# Reading an Antibody Interface on a Lysine-Rich Helical Target

## The target and its site

The target is the Mu-like prophage FluMu N-terminal domain-containing protein from bacterium ADurb.Bin236; the chain used may be only one of its domains. The binder is an antibody Fv made of a heavy (VH) and a light (VL) variable domain.

Target sequence: MIKIRNLTPGILHIPAAKLRLQGNAVTGVPEITPEIKKQIDAGRIAVVTDEEAAKAPAPKLPAPPADYQKLDEADAIEFVEDATDPKVIQTILQTEQRGSVIKALKERLKEIGDARK

Starting binder: VH: EVQLAESGGGLVQPGGSLRLSCAASGFTLSDHFMHWVRQVTGNGLEWVSTILTKGRIDYSDSVKGRFTVSRENAKNALFLQINGLRAGDTAVYYCAREPDPDIKEEGLWGRGTLVTVSS VL: DIQMTQSPSSLSASLGDRVTITCRASQTVNRFLNWYQQKPGKAPKLLIYGASKLDIGVPSRFSGSGSGTDFTLTISSLQPEDFATYYCQQDNVLQPWTFGQGTRLEIK

Predicted complex (target, then binder):
Amino acid sequence: MIKIRNLTPGILHIPAAKLRLQGNAVTGVPEITPEIKKQIDAGRIAVVTDEEAAKAPAPKLPAPPADYQKLDEADAIEFVEDATDPKVIQTILQTEQRGSVIKALKERLKEIGDARK
Amino acid sequence: EVQLAESGGGLVQPGGSLRLSCAASGFTLSDHFMHWVRQVTGNGLEWVSTILTKGRIDYSDSVKGRFTVSRENAKNALFLQINGLRAGDTAVYYCAREPDPDIKEEGLWGRGTLVTVSS
Amino acid sequence: DIQMTQSPSSLSASLGDRVTITCRASQTVNRFLNWYQQKPGKAPKLLIYGASKLDIGVPSRFSGSGSGTDFTLTISSLQPEDFATYYCQQDNVLQPWTFGQGTRLEIK
Repeated sequence: MIKIRNLTPGILHIPAAKLRLQGNAVTGVPEITPEIKKQIDAGRIAVVTDEEAAKAPAPKLPAPPADYQKLDEADAIEFVEDATDPKVIQTILQTEQRGSVIKALKERLKEIGDARK
Repeated sequence: EVQLAESGGGLVQPGGSLRLSCAASGFTLSDHFMHWVRQVTGNGLEWVSTILTKGRIDYSDSVKGRFTVSRENAKNALFLQINGLRAGDTAVYYCAREPDPDIKEEGLWGRGTLVTVSS
Repeated sequence: DIQMTQSPSSLSASLGDRVTITCRASQTVNRFLNWYQQKPGKAPKLLIYGASKLDIGVPSRFSGSGSGTDFTLTISSLQPEDFATYYCQQDNVLQPWTFGQGTRLEIK
């Protein structure tokens, strides 16, 4: 059984292969038919391994804590130094403007990356 | 008033070593992310290494294992020990401070120090 | 590593011209994109940080825009002192610093 993923955000319909696949969804097929190969060549479908198929779609970054924007510099740094989820740090980095907090965020992200290795 | 000054460059044989220095004045070096960057004359810029405020150091793959960064806070100085030098290491070496939006002074690069590796 | 590609590699322009230089990253660098000016025999000088923020003392004719992978440096009215080489550089937290190959801006 060969696993394929719809790489487009919308529904992909291949009538000749009797295939209707939601955006980013994975399904198994017994073989790569010419109709499926045409979609692979067009970049709308990819063949994936079992490990790749189990991988979630690109995860949505979580929202920062509701009160983060109210934290002063010292409190923001303290929050960042206690953070354990790199995705929260990345969300905050998209908009953070305070130089000391940006340094804390970048340094904490590196620390988390090292600890997981 | 705010300055970085590199020194320690020179002519060296392949396989040789040099110790480059970067003296900071007008600011506390250990409060900032600091970088070594090199440039072959007339060519582009190549990142060499970074030291973060808590002391983590990262190296480019081209120098890893041969180059060592250290920071001496009492001297307000950054050092780059460069070993096993090859012709491809010939360049002007700069130290640079990472841009910081809280600081009201310009971004900061030193004038550079030339390292020449010749057989 | 994130590759940074500048376009064009060189450009001839007249005084007073509007000049645009582009930089493309091979993956997102968020807003962590810097622009430098370098004159012969001199160290690079930071112009723009965070994609669009002017460094202190940089003339207002310089501007930066973009995010993610596509970035632009614009000089709105070229002055004699603007003839130099320009580099983009990313400082995204997850990748080492990488620089574009540079764009030489020459007087026509």

Residues are numbered sequentially along each chain, not by an antibody scheme. The site lies mostly on target helices, where lysines (Lys103, Lys106, Lys110) alternate with acids (Glu107, Glu111, Asp114) and nonpolar residues (Leu93, Ile102, Leu109). Structures and changes in binding alike were computed, and none was measured. Each mutant was compared with the parent, the best design so far.

## CDR-H1 and CDR-H2

The first mutation was F33S in VH. Phe33, in CDR-H1, packed its ring against target Lys103, Lys106 and Glu107. The predicted verdict on F33S was much worse binding, and the parent was kept. The model no longer placed the complex with confidence, so no contacts could be read for Ser33. Serine is small and polar, and probably could not replace the broad nonpolar surface of the ring.

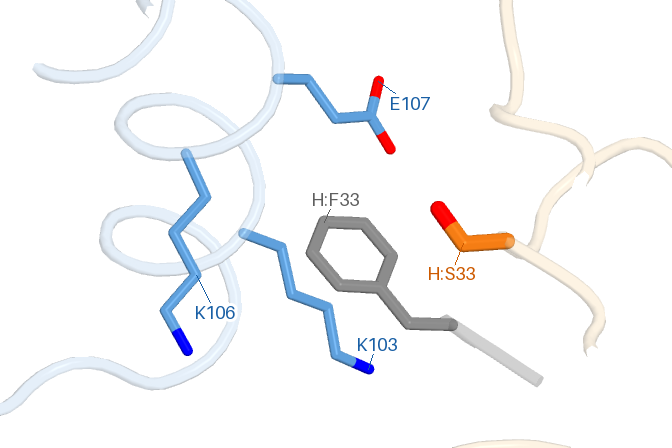
F33S in VH, with target Lys103, Lys106 and Glu107; the old side chain is gray, the new one orange and the target's residues blue. These views use one predicted model apiece and draw its polar contacts as dashes; some don't hold up in repeat predictions, and the text doesn't count them.

The next mutant carried R56Y in CDR-H2 of VH. Arg56 formed a salt bridge with target Asp114 and packed on Lys110, whose like charge lay close by. Introducing R56Y was predicted to leave binding about the same, so the parent stayed. Tyr56 packed on Lys110, Glu107 and Glu111. The packing of its aromatic ring may have made up for the lost salt bridge.

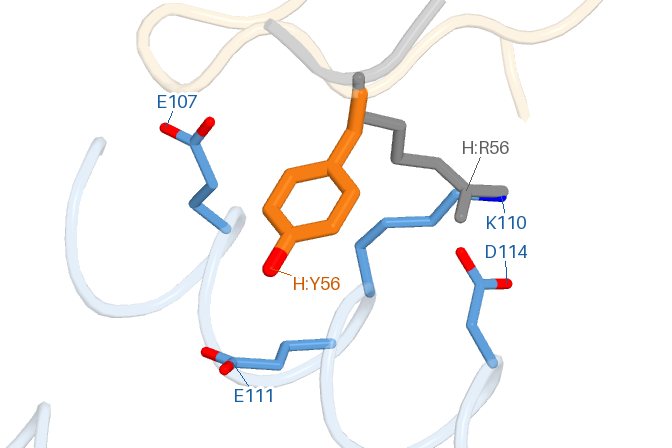
R56Y in VH, with target Glu107, Lys110, Glu111 and Asp114.

A triple mutant then combined R56L and I57T in VH with L94T in CDR-L3 of VL. Arg56 made the contacts just described, Ile57 had no steady contact, and VL Leu94 packed on target Leu109. Of the two, the parent and the triple mutant, the better predicted binder was the mutant, which became the new parent. Leu56 packed on Lys110 and Glu111, Thr57 lightly touched Lys110, and VL Thr94 lightly touched Gln90 and Leu109. The contacts do not show which mutation helped: R56Y had also removed the charge beside Lys110, without a gain.

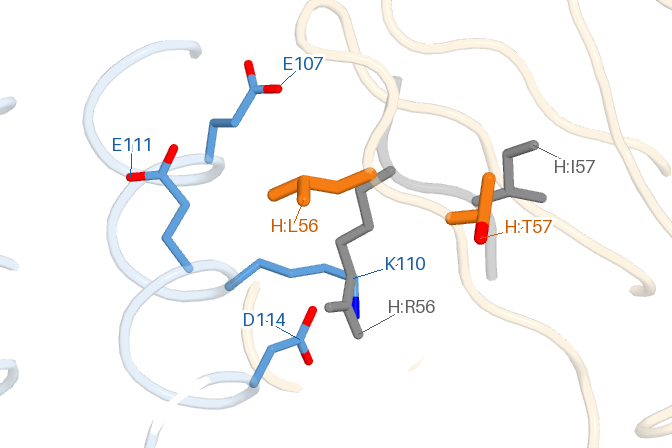
R56L and I57T in VH, with target Glu107, Lys110, Glu111 and Asp114.

## CDR-H3 and the light-chain loops

Another triple mutant joined P101A in CDR-H3 of VH to N30R and F32W in CDR-L1 of VL. Pro101 packed on target Gly99, Asn30 on Gln94, and VL Phe32 on Leu93, Ile102 and Lys106. The grip of this mutant on the target was predicted to loosen, and the parent was retained. Ala101 and Arg30 made only light contacts, while Trp32 kept Ile102 but lost Leu93 and Lys106. Tryptophan is bulkier than phenylalanine and may have fitted less well, but the three mutations were not separated.

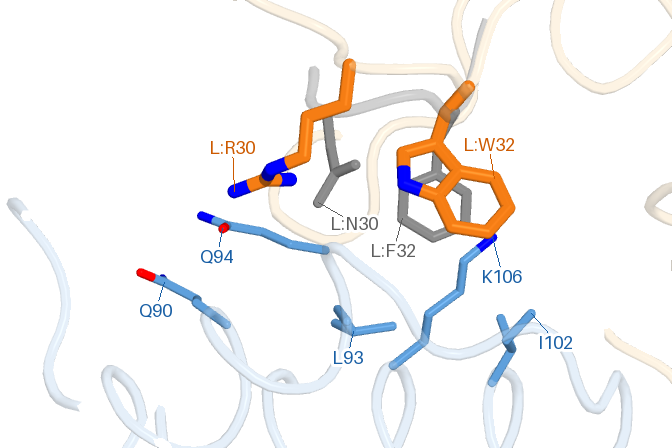
N30R and F32W in VL, with target Gln90, Leu93, Gln94, Ile102 and Lys106.

A quadruple mutant brought together D31S, E98D and I103T in VH and V93L in VL. Asp31 made a hydrogen bond to target Lys103 through its own backbone, Glu98 a salt bridge with Lys106, and Ile103 no steady contact. VL Val93 packed on Lys106 and Leu109. On the matter of these four mutations, predicted binding was essentially unaffected, and the parent stayed. Ser31 kept the backbone bond, which does not depend on the side chain and so probably helps explain why D31S was tolerated. Asp98 lost the salt bridge, Thr103 still touched nothing steadily, and Leu93 packed on Gln90 and Leu109.

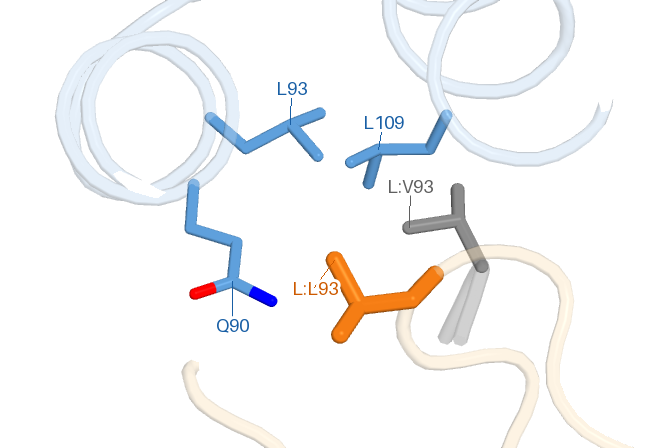
V93L in VL, with target Gln90, Leu93 and Leu109; the old binder is laid onto the new pose.

## CDR-L3 and its neighbours

Q95G was made alone in CDR-L3 of VL. Gln95 had no steady contact with the target. The predicted verdict on Q95G was improved binding, and the mutant became the parent. Gly95 made no steady contact either, so the contacts do not explain the gain. An indirect effect on the loop is possible, but unproven.

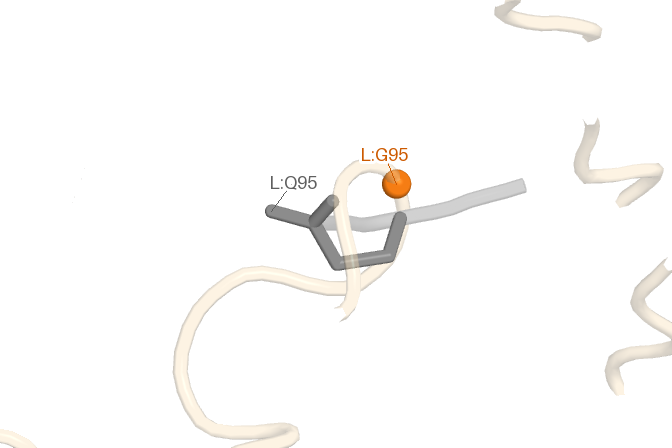
Q95G in VL, where no target residue is close enough to be drawn.

The following mutant combined D31W and T53V in VH with N30T and T94D in VL. Asp31 held its backbone hydrogen bond to Lys103, and Thr53 made hydrogen bonds to Glu107 through both backbone and side chain. VL Asn30 packed on Gln94, and VL Thr94 lightly touched Lys106 and Lys110. Introducing the four together was predicted to lower binding, and the parent was kept. Trp31 preserved the backbone bond, Val53 and Thr30 were left with light contacts, and Asp94 packed on Leu109. Valine's side chain cannot hydrogen-bond, so the weakened contact with Glu107 is one plausible cause among four mutations.

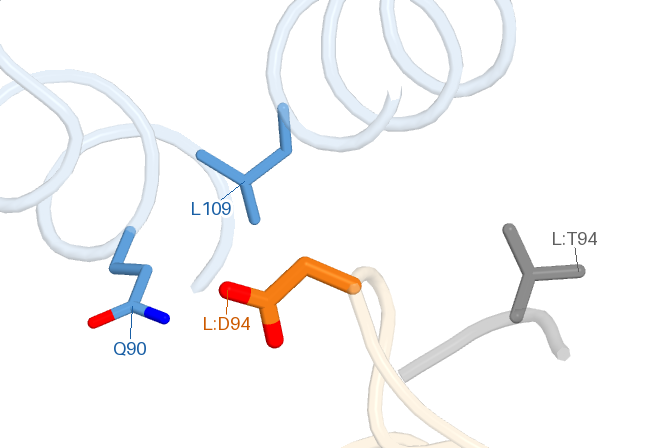
T94D in VL, with target Gln90 and Leu109; the old binder is laid onto the new pose.

## CDR-H2 and the heavy-chain centre

Four mutations came together next: L52F, L56G and D58Y in VH, and D91E in VL. Leu52 packed on Glu107 and Lys110, Leu56 on Lys110 and Glu111. Asp58 packed on Lys110 and formed a salt bridge with it, while VL Asp91 bonded to Lys106 through its backbone and by a salt bridge. Of the two, the better predicted binder was the parent, which stayed in place. Phe52 packed on Lys106 as well as the earlier residues, but Gly56 made only light contacts. Tyr58 kept its packing without the salt bridge, and Glu91 kept its salt bridge without the backbone bond. Losing the negative charge opposite Lys110 probably contributed, though the group does not isolate it.

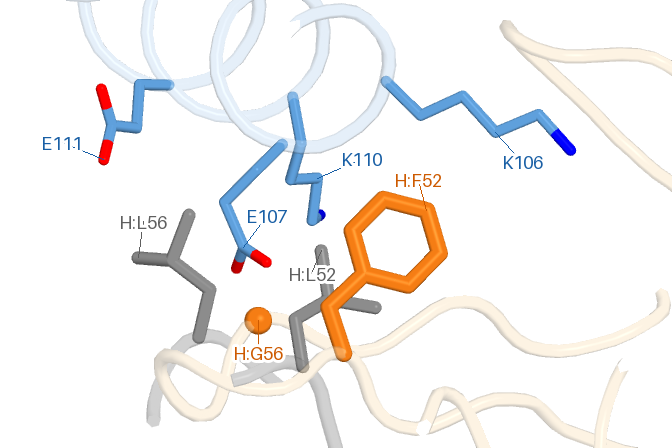
L52F and L56G in VH, with target Lys106, Glu107, Lys110 and Glu111.

L52F was then made alone, replacing the Leu52 that packed on Glu107 and Lys110. The grip of this mutant was predicted to neither tighten nor loosen appreciably, and the parent was unchanged. Phe52 packed on the same two residues, probably because both side chains are large and nonpolar. L52F by itself therefore does not account for the quadruple mutant's predicted loss.

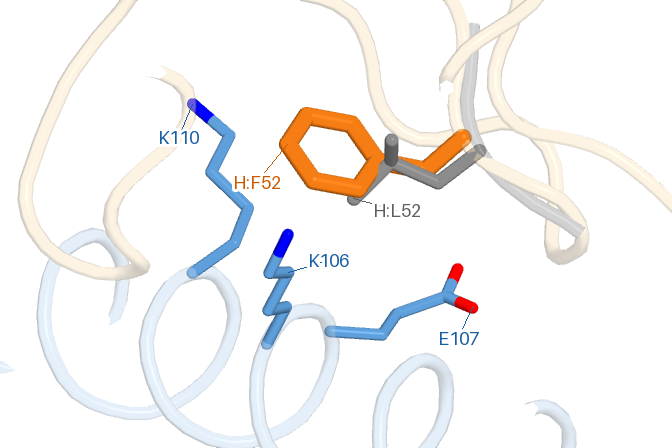
L52F in VH, with target Lys106, Glu107 and Lys110.

A triple mutant in VH carried F33V, T53L and D102E. Phe33 packed on Lys103, Lys106 and Glu107, and Thr53 hydrogen-bonded to Glu107. The side chain of Asp102 bonded to the backbone of Gly99 and Ser100, with the like charge of Glu73 nearby. On the matter of these three mutations, predicted binding suffered badly, and the parent was kept. Again the complex was not placed confidently, so the new contacts are unknown. Valine is smaller than phenylalanine and lacks its ring, which makes F33V a likely contributor given the result for F33S, but the group does not prove it.

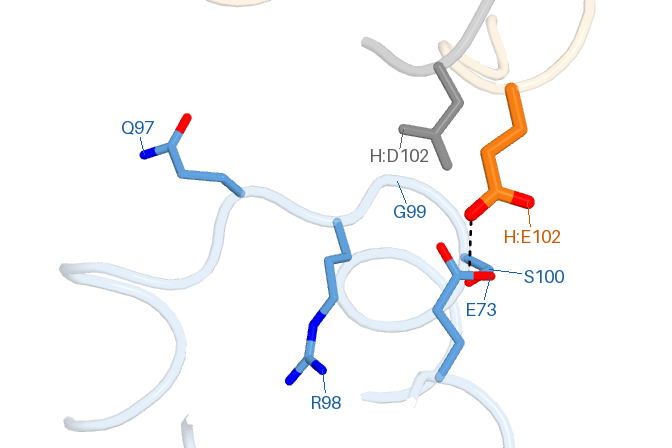
D102E in VH, with target Glu73, Gln97, Arg98, Gly99 and Ser100.

## The light-chain loops

D31S in VH was next combined with N92Y, V93L and W97Y in CDR-L3 of VL. Asp31 made its backbone bond to Lys103, Asn92 lightly touched Lys106, and Val93 and Trp97 had no steady contact. The predicted verdict on the quadruple mutant was improved binding, and it became the parent. Tyr92 hydrogen-bonded to Gln94, Leu93 packed on Gln90 and Leu109, Tyr97 lightly touched Lys106, and Ser31 lightly touched Lys103. Elsewhere VL Asp70 gained a salt bridge with Lys55, while VH Glu98 lost its own with Lys106. The new polar and nonpolar contacts in CDR-L3 plausibly helped, but no single mutation can take the credit.

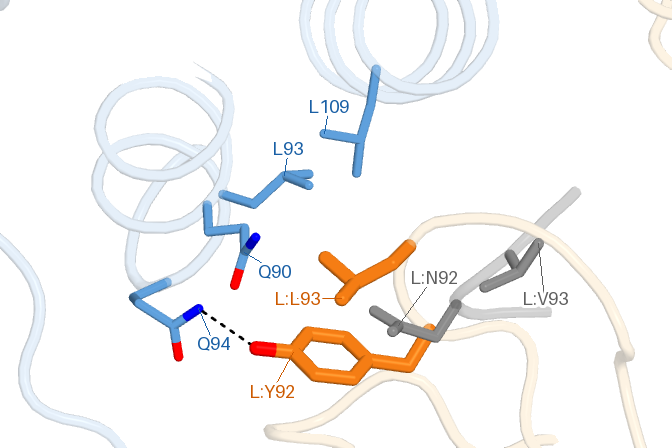
N92Y and V93L in VL, with target Gln90, Leu93, Gln94 and Leu109.

T28R tested CDR-L1 of VL alone. Thr28 only lightly touched target Pro59. Introducing T28R was predicted to lower binding greatly, and the parent was retained. Arg28 found no steady contact, and the salt bridge between VL Asp70 and Lys55 disappeared, as did that between VH Lys54 and Glu81. The larger, positively charged side chain was probably poorly accommodated here.

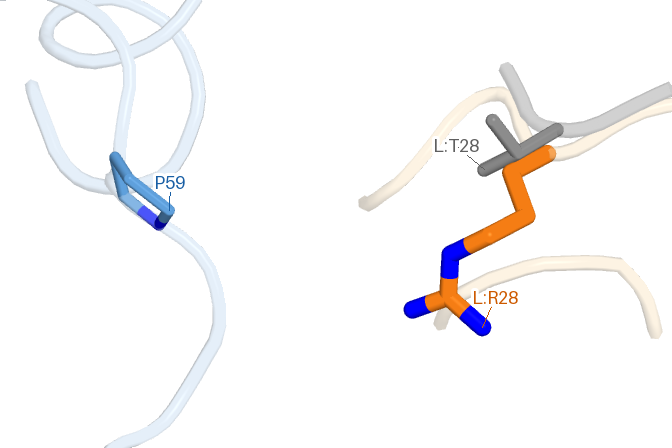
T28R in VL, with target Pro59.

F32I, also alone in CDR-L1 of VL, replaced the Phe32 that packed on Leu93, Ile102 and Lys106. Of the two, the better predicted binder was the parent, by a wide margin, and it stayed. Ile32 only lightly touched Leu93. Isoleucine is nonpolar but smaller and not aromatic, so it probably could not cover the same surface. Salt bridges regained by VH Lys54 and Glu98 did not rescue the prediction.

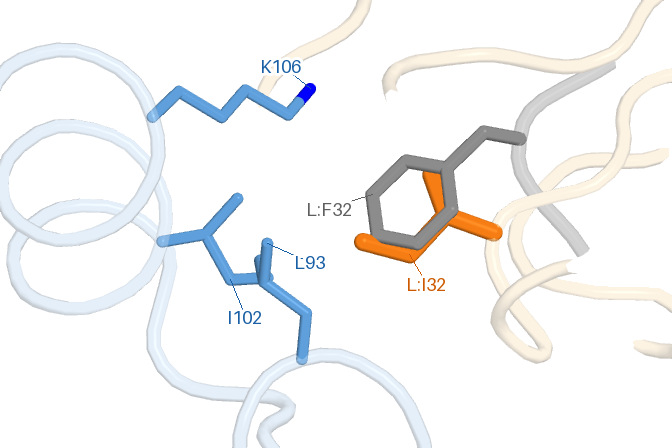
F32I in VL, with target Leu93, Ile102 and Lys106.

## Position 56 in CDR-H2

L56R put arginine in place of the Leu56 that packed on Lys110 and Glu111 in VH. The grip of this mutant was predicted to stay about the same, and the parent was not replaced. Arg56 kept both packing contacts and added a salt bridge with Asp114. Arginine's long side chain can pack as well as carry charge, which probably explains why the exchange was tolerated.

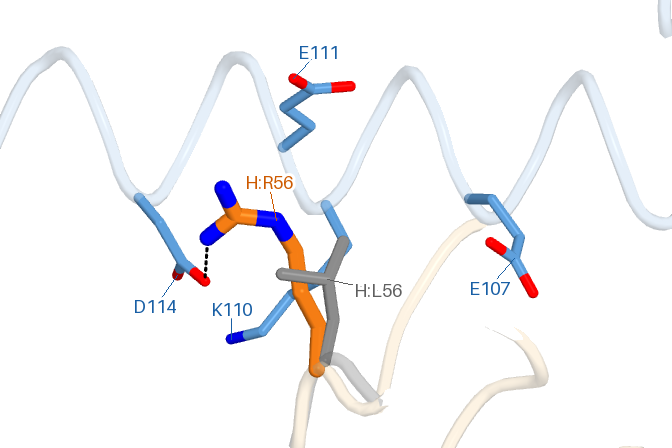
L56R in VH, with target Glu107, Lys110, Glu111 and Asp114.

## The final design

The best design was the parent that emerged from the D31S, N92Y, V93L and W97Y mutant. It also carried R56L and I57T in VH, and L94T and Q95G in VL. Its binding was predicted to be far better than that of the starting binder.

Final binder: VH: EVQLAESGGGLVQPGGSLRLSCAASGFTLSSHFMHWVRQVTGNGLEWVSTILTKGLTDYSDSVKGRFTVSRENAKNALFLQINGLRAGDTAVYYCAREPDPDIKEEGLWGRGTLVTVSS VL: DIQMTQSPSSLSASLGDRVTITCRASQTVNRFLNWYQQKPGKAPKLLIYGASKLDIGVPSRFSGSGSGTDFTLTISSLQPEDFATYYCQQDYLTGPYTFGQGTRLEIK

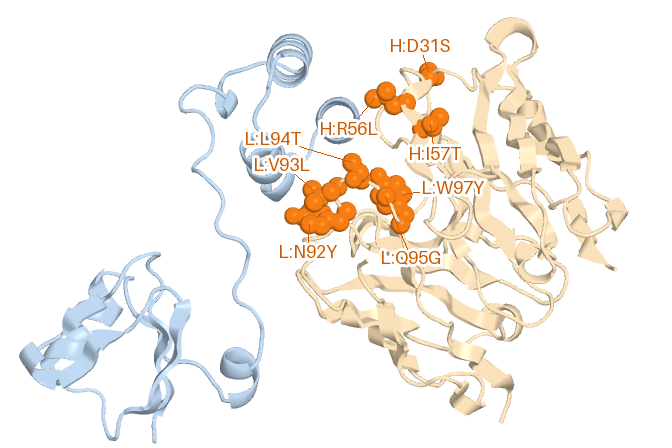
The whole final complex, with the target pale blue, the binder pale orange and the side chains that differ from the start shown as orange spheres.

## What this target wants from a binder

The predictions favor aromatic anchors at two positions. VH Phe33 covers Lys103, Lys106 and Glu107, and VL Phe32 covers Leu93, Ile102 and Lys106. Serine at the first and isoleucine at the second were each predicted to be very costly alone; valine and tryptophan there appeared only in losing groups.

Around them, position 52 of VH accepts a large nonpolar side chain, either leucine or phenylalanine. Position 56 is tolerant: leucine and arginine were predicted to be about equal, as were arginine and tyrosine, whereas glycine appeared only in a losing group. Keeping Thr53 near Glu107 and Asp58 opposite Lys110 is prudent, though neither was tested alone. In CDR-L3, Tyr92 and Leu93 belong to a favored combination, and Gly95 was favored by itself for reasons the contacts do not reveal.

The clearest things to avoid are shrinking either aromatic anchor and placing arginine at VL position 28. Not every salt bridge is essential: the one between VH Glu98 and Lys106 was lost in a mutant predicted to bind better.